Client: The target is the hydrogenase maturation factor HypA from Eubacteriales: MHEVSIMESTMNIISEKARENDLKVISKITIKIGELSGVMPDALTFAFNSLSRGTIAEGAEFLIERVDATAMCDECGIIFEIDHFNKLCPKCNKFSANILSGYELYVNTIEGE

The starting antibody Fv, numbered sequentially along its heavy (H:) and light (L:) chains, is: VH: QVQLQESGPGLVKPSETLSLTCAVSGYSINSGYQWGWIRQPPGKGLEWIGSIYNSEYTKYNPSLKSRVTISVDTSKNQFSLKLSSVTAADTAVYYCAGMEIGSISFDNWGQGTLVTVSS VL: QSVLTQPPSVSAAPGQKVTISCSGSSSIMGRFDVSWYQQLPGTAPKKLIYDDSNRPSGIPDRFSGSKSGTSATLGITGLQTGDEADYYCGTLDKDFNTVFGGGTKLEIK

In silico complex, binder last:
Amino acid sequence: MHEVSIMESTMNIISEKARENDLKVISKITIKIGELSGVMPDALTFAFNSLSRGTIAEGAEFLIERVDATAMCDECGIIFEIDHFNKLCPKCNKFSANILSGYELYVNTIEGE
Amino acid sequence: QVQLQESGPGLVKPSETLSLTCAVSGYSINSGYQWGWIRQPPGKGLEWIGSIYNSEYTKYNPSLKSRVTISVDTSKNQFSLKLSSVTAADTAVYYCAGMEIGSISFDNWGQGTLVTVSS
Amino acid sequence: QSVLTQPPSVSAAPGQKVTISCSGSSSIMGRFDVSWYQQLPGTAPKKLIYDDSNRPSGIPDRFSGSKSGTSATLGITGLQTGDEADYYCGTLDKDFNTVFGGGTKLEIK
């Protein structure tokens, strides 16, 4: 995911949710970012601080919740942690394509008035 | 140390919905666990009701699936059970429990709460 | 009917040994690890054995587990009056649903 796309896309999502909820001022924003999404938290925070100036989101608390990447083993039924490079079940050492979490990228909540 | 505690009404009328909450303390509900509900009718064995992982991925006992909803409230660090259209057969002690990832067995159990279905 | 079969009860004197069996189909018992739970009177179940034979921290070695063929066995040696409880085996069915045996009541004479 491009750093420029990340910065712009995040602010577009926030603006859309504010309109949908008829908010005049935003006080808190919570974003969920999965480990496999390719989004850097520092870049997203920088984008918010830069792009929120002069908007109803200026000065809002901006929180990022990281989501660990996990999969379920098709052989033994355990859930286990994965990353970009290692998707093997630690118990049976077989590859699993059944990914349960790690691709999250969304605005979870917006608070305001 | 992870601790679980069930709460909810101890008496439910037939045809209504049984609703229980499990409060999780000492651990974030979003980290490293599947959360489950297990029940035990008086004098009988354990029956798994269902489990939820990552606030989203649920599995339900096929015999109960049409009547069961399990959900997570991350802001309160709680998960819940709703069992609709109850009958006297649903009278049981209800346990919440956690299953650590990497495991297929339940580690941390609540104390259990008796729910009686009666007029 | 439970997919896992346990005897309804066993009994023995203090200091003796008992075994409690748990049997099921080869598609379950040959595939998934078995756990054992102890439920003392009036309490919640507690994990006693996992992965067929492993003990959680704090479980004494007089509790043991094994699995052979389509049968798992919980062994308890040096029986104490405090061991009087219901014992359940647990595993997964073919669809990864959690299943429990019917339970075995251990009576200490």

Consultant: All structures and binding outcomes discussed here are computed rather than measured.

Client: The first mutant is L:D52N. What does it do?

Consultant: L:D52, in CDR-L2, has no stable contact with the target. Replacing it is predicted to leave binding essentially unchanged. The asparagine finds no partner either, so the lost charge seems to matter little. The starting design remains the parent sequence.

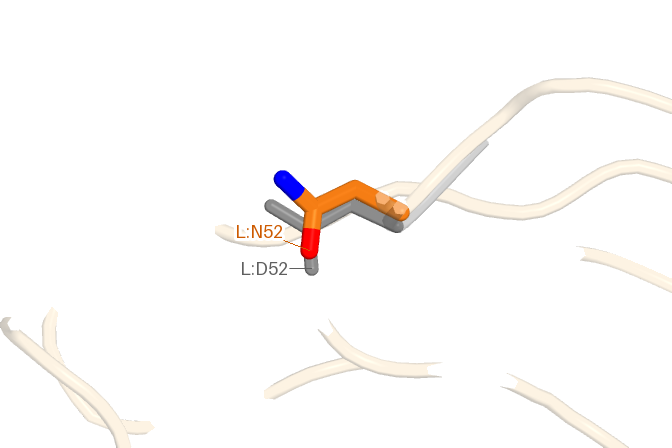
L:D52N has no target residue near enough to draw; close-ups show old side chains in gray, new ones in orange and target residues in blue. The close-ups each come from a single predicted structure, whose polar contacts are dashed; the text goes by what most predictions agree on, which may be fewer bonds.

Client: What about H:S31R?

Consultant: H:S31, in CDR-H1, also lacks a steady partner. This change is predicted to boost binding. The arginine forms a salt bridge with D68 in a target loop, while H:Y53 loses its hydrogen bond to target T70 and its contact with L100. The new charge pair, beyond the reach of serine, apparently outweighs those losses. The parent sequence now includes H:S31R.

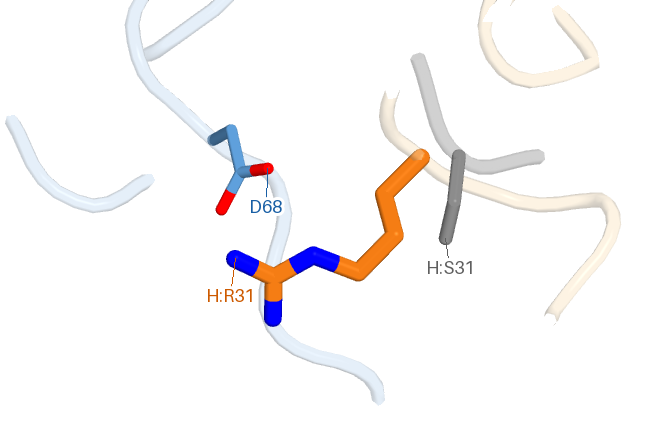
H:S31R is shown with target D68.

Client: How does H:G102W fare?

Consultant: H:G102, in CDR-H3, makes a backbone-to-backbone hydrogen bond with I79 on a target strand. Tryptophan here is computed to be unfavorable. The bond survives and the ring adds contacts with target F80 and P90, so the contacts alone don't explain the result. Perhaps the loop needs glycine's small size or conformational freedom. The glycine stays.

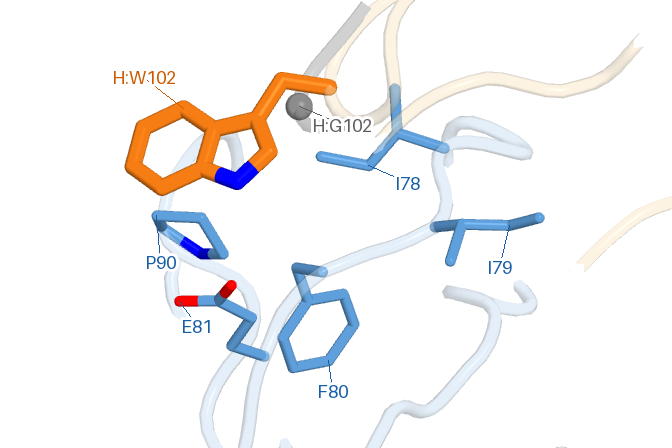
H:G102W is shown with target I78, I79, F80, E81 and P90.

Client: And the double mutant H:I101F+L:D52N?

Consultant: H:I101, in CDR-H3, rests against target I79 and E81, while L:D52 has no lasting contact. Together the changes are predicted to boost binding. The phenylalanine keeps both neighbors and also reaches target T70, plausibly because a broad ring covers more of the strand surface. L:N52 still has no partner and was neutral alone, which points to H:I101F as the likely source of the gain. Both enter the parent sequence.

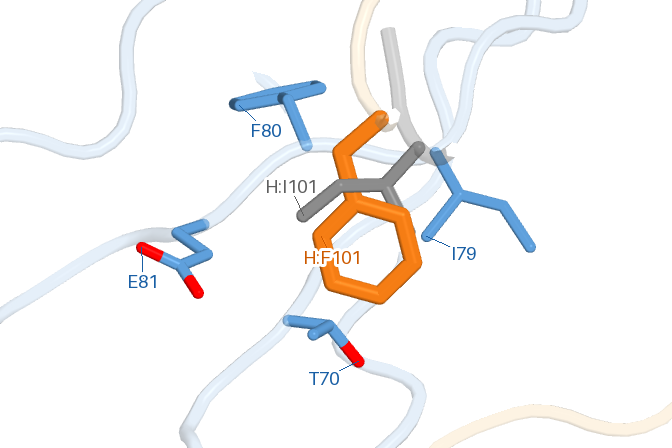
H:I101F is shown with target T70, I79, F80 and E81.

Client: What happens with H:R31F?

Consultant: H:R31 supplies the salt bridge to target D68. Exchanging it is predicted to diminish binding sharply. The phenylalanine only grazes D68, and its uncharged ring cannot replace an ion pair, so bulk alone seems insufficient. The arginine is retained.

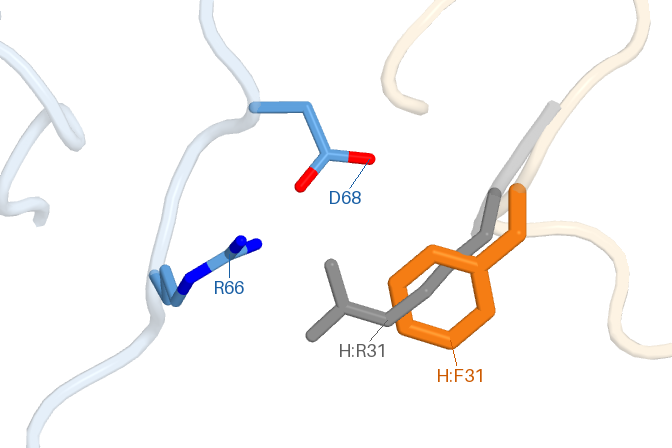
H:R31F is shown with target R66 and D68.

Client: Next is H:K59R.

Consultant: H:K59, in CDR-H2, makes no consistent contact with the target. The swap is computed to be strongly unfavorable, and the mutant has no reliably placed complex. With the charge preserved and no known contact to lose, the contacts offer no explanation. The parent sequence keeps lysine.

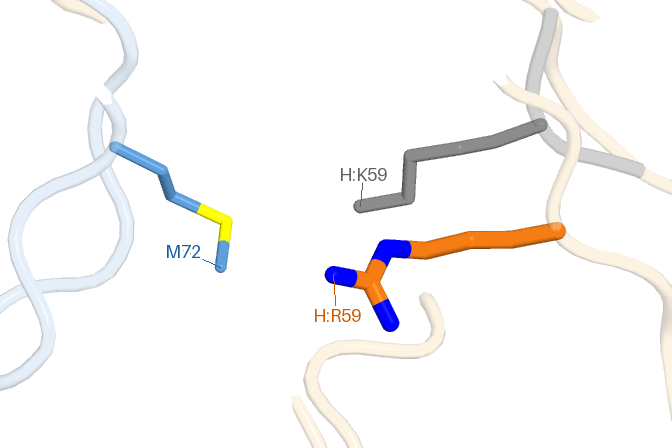
H:K59R is shown with target M72.

Client: What does H:G102F do?

Consultant: It replaces the glycine whose backbone pairs with target I79. The change is predicted to diminish binding greatly, leaving the binder's position uncertain. Both aromatic residues tried here fare worse than glycine, suggesting that bulk suits this part of the loop poorly, though it is unclear why the smaller ring costs more. H:G102 remains.

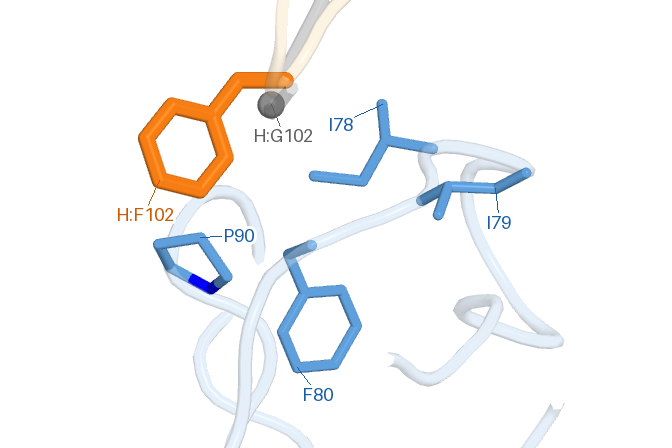
H:G102F is shown with target I78, I79, F80 and P90.

Client: How about H:Y57G+L:D51K?

Consultant: In the parent sequence, H:Y57 of CDR-H2 lies against target S101 and hydrogen-bonds to E104. L:D51 of CDR-L2 forms a salt bridge with target K91. The pair is computed to be highly unfavorable. Neither new residue holds a contact, and a hydrogen bond gained between H:T74 and target E65 does not compensate. Glycine removes the ring and lysine puts a positive charge where K91 had an acidic partner, so either could be responsible. Neither is kept.

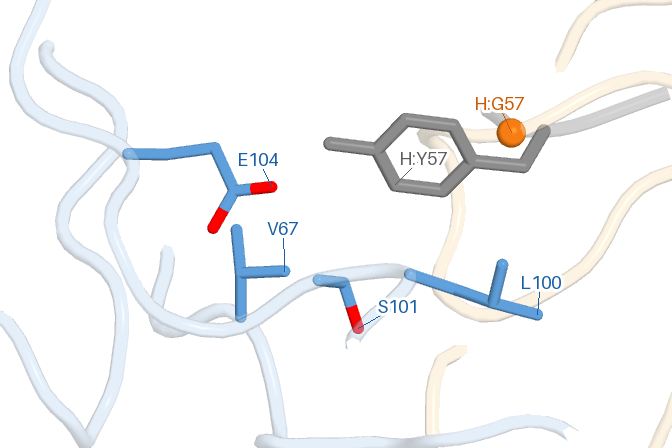
H:Y57G is shown with target V67, L100, S101 and E104.

Client: What is the prediction for H:Q34F?

Consultant: H:Q34, in CDR-H1, sits against target I79. Phenylalanine is predicted to diminish binding severely, and no dependable binding geometry emerges. Although I79 is hydrophobic, a rigid aromatic ring may be too large for the space beside it. The parent sequence is unchanged.

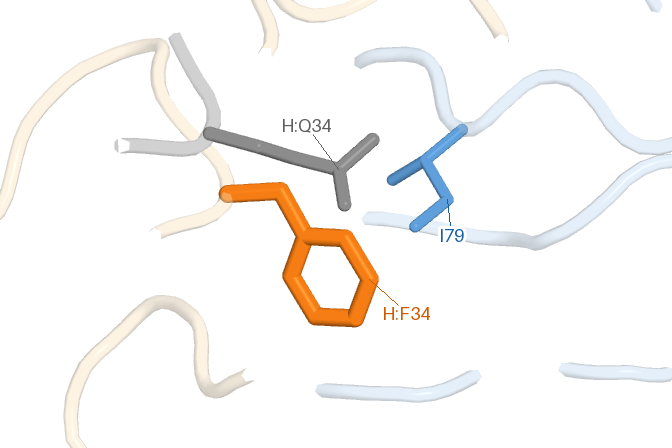
H:Q34F is shown with target I79.

Client: And H:Y57L+L:D51T?

Consultant: These replace the tyrosine touching target S101 and E104 and the aspartate paired with target K91. This combination is computed to be very unfavorable, with no trustworthy arrangement of the complex. Leucine lacks the tyrosine's hydroxyl and threonine lacks the aspartate's charge. Since both mutants at these positions alter the two together, their separate costs are unknown. Both original residues stay.

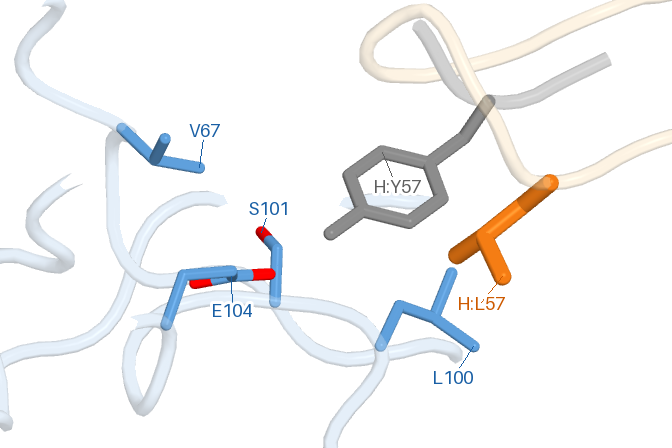
H:Y57L is shown with target V67, L100, S101 and E104.

Client: Where does H:R31N lead?

Consultant: It removes the arginine that pairs with target D68. Asparagine is predicted to diminish binding by a wide margin, and the binder cannot be placed with confidence. Serine, phenylalanine and asparagine all trail arginine here, which suggests that this acidic spot calls for a long, positively charged side chain. H:R31 stays.

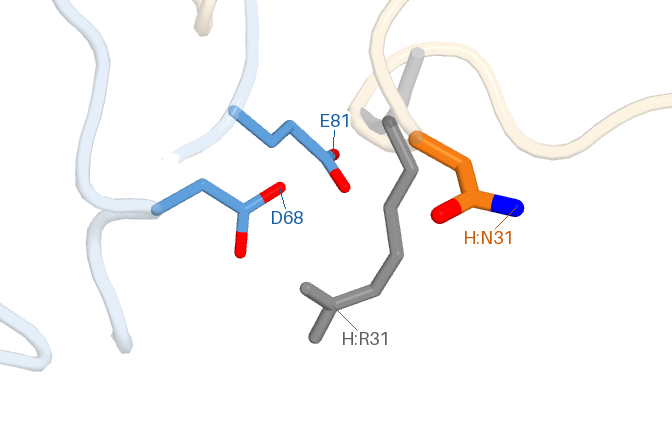
H:R31N is overlaid on the parent pose, with target D68 and E81.

Client: On the light chain, what about L:F96L?

Consultant: L:F96, in CDR-L3, nestles against target M72, D74 and G77. Leucine is computed to be strongly unfavorable and yields no convincing docked structure. It is still hydrophobic, but probably cannot cover those residues as a flat ring does, especially at G77, where the lack of a side chain exposes the backbone. The phenylalanine is kept.

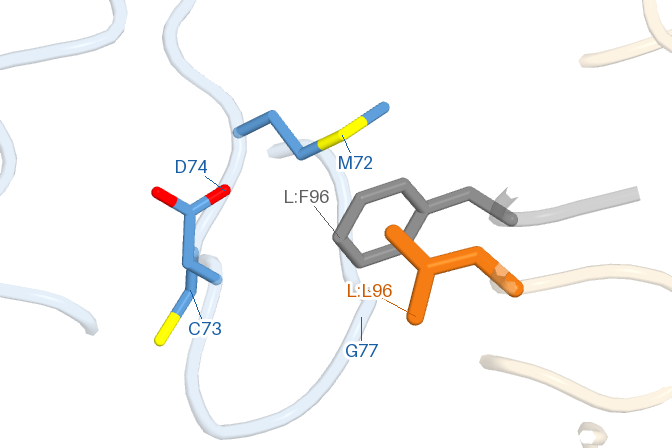
L:F96L is shown with target M72, C73, D74 and G77.

Client: How does H:Q34L turn out?

Consultant: The glutamine it replaces leans on target I79. This mutant is predicted to boost binding. Leucine touches the same residue, so the gain probably comes from a better match: a nonpolar side chain of roughly glutamine's size now meets the isoleucine, without phenylalanine's bulk. H:Q34L joins the parent sequence.

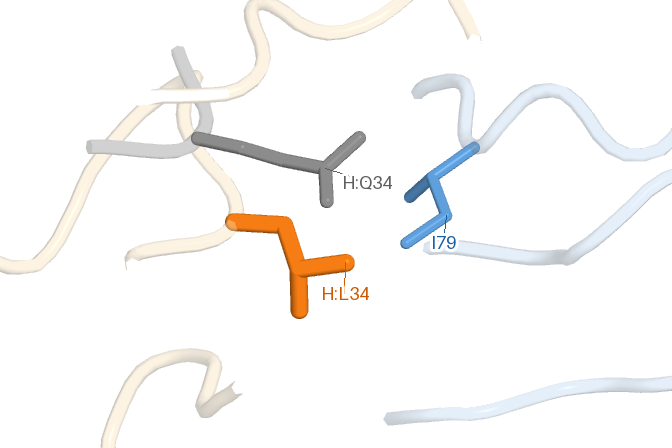
H:Q34L is shown with target I79.

Client: What about H:E56L?

Consultant: H:E56, in CDR-H2, forms a salt bridge with target K32, hydrogen-bonds to Y106 and touches S101 and E104, the last of which shares its negative charge. The change is computed to be unfavorable. Leucine retains only the contact with E104. Relieving the repulsion apparently does not repay the lost salt bridge and hydrogen bond, so the glutamate stays.

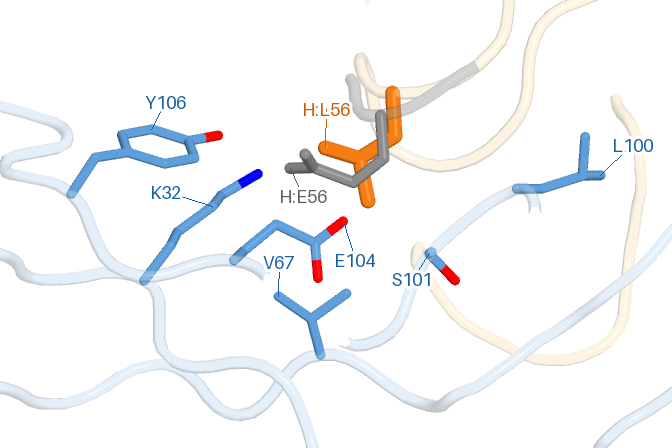
H:E56L is shown with target K32, V67, L100, S101, E104 and Y106.

Client: And H:Y53G?

Consultant: H:Y53, also in CDR-H2, lies against target T70. Removing its side chain is predicted to diminish binding greatly. The glycine has no stable contact, the binder shifts on the target, and H:E56 loses its salt bridge to target K32 and its contact with S101. The tyrosine may therefore help position the loop, beyond making its own contact. It is retained.

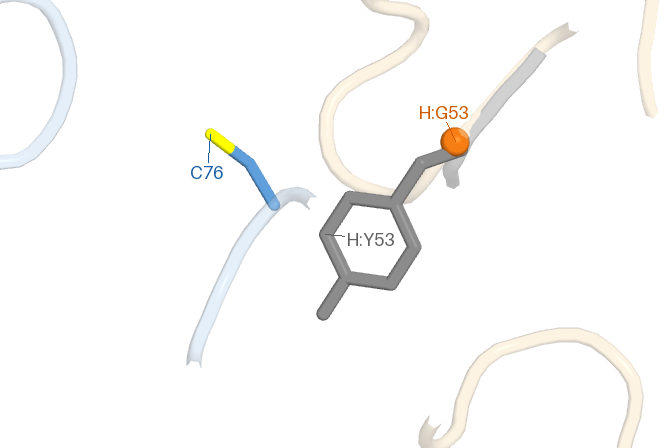
H:Y53G is shown with target C76, the old binder overlaid on the new pose.

Client: What does H:F101K do?

Consultant: H:F101 spans target T70, I79 and E81. Lysine is computed to be highly unfavorable, and no credible placement results. Although E81 could offer it an opposite charge, the position seems to depend on nonpolar cover for I79, which isoleucine and phenylalanine both provide. The parent sequence keeps phenylalanine.

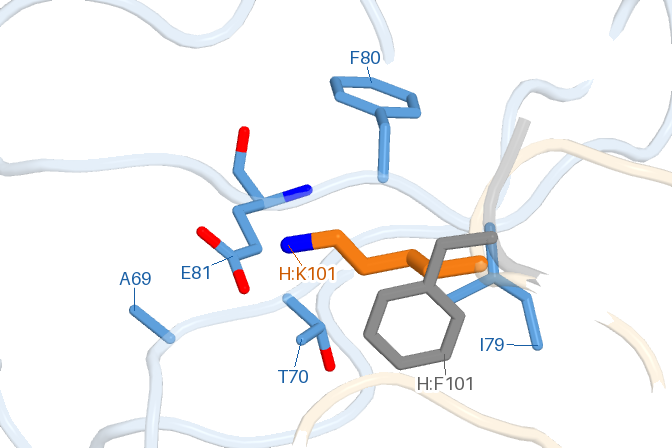
H:F101K is overlaid on the parent pose, with target A69, T70, I79, F80 and E81.

Client: Which design is best overall?

Consultant: It carries H:S31R+H:Q34L+H:I101F+L:D52N. Together these are predicted to boost binding greatly over the start, though the modelled interface is only moderately confident. Its sequence is: VH: QVQLQESGPGLVKPSETLSLTCAVSGYSINRGYLWGWIRQPPGKGLEWIGSIYNSEYTKYNPSLKSRVTISVDTSKNQFSLKLSSVTAADTAVYYCAGMEFGSISFDNWGQGTLVTVSS VL: QSVLTQPPSVSAAPGQKVTISCSGSSSIMGRFDVSWYQQLPGTAPKKLIYDNSNRPSGIPDRFSGSKSGTSATLGITGLQTGDEADYYCGTLDKDFNTVFGGGTKLEIK

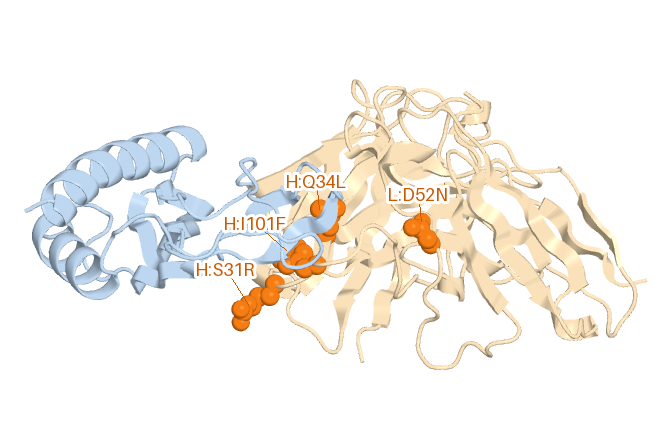
The final complex shows the target in pale blue and the binder in pale orange, with side chains that differ from the start as orange spheres.

Client: What does this target want from a binder?

Consultant: The predictions favor a nonpolar center around target I79, with a medium aliphatic side chain at H:34, an aromatic ring at H:101 and glycine at H:102 for the backbone pairing. They also favor rings at H:Y53, against target T70, and L:F96, against target M72, D74 and G77.

Around that center they favor complementary charges. In the final model, H:R31 reaches both target D68 and E81, H:E56 pairs with target K32, and L:D33 and L:D51 pair with target K91. H:Y57, now against target M72 and L100, and L:D51 are best kept, although their evidence comes only from joint changes.

The predictions argue against aromatic bulk at H:34 or H:102, lysine at H:101, neutral replacements for H:R31 or H:E56, and shrinking the rings at H:53 or L:96. A lack of contacts does not guarantee freedom either: L:52 tolerates asparagine, but even arginine for lysine at H:59 is computed to be strongly unfavorable.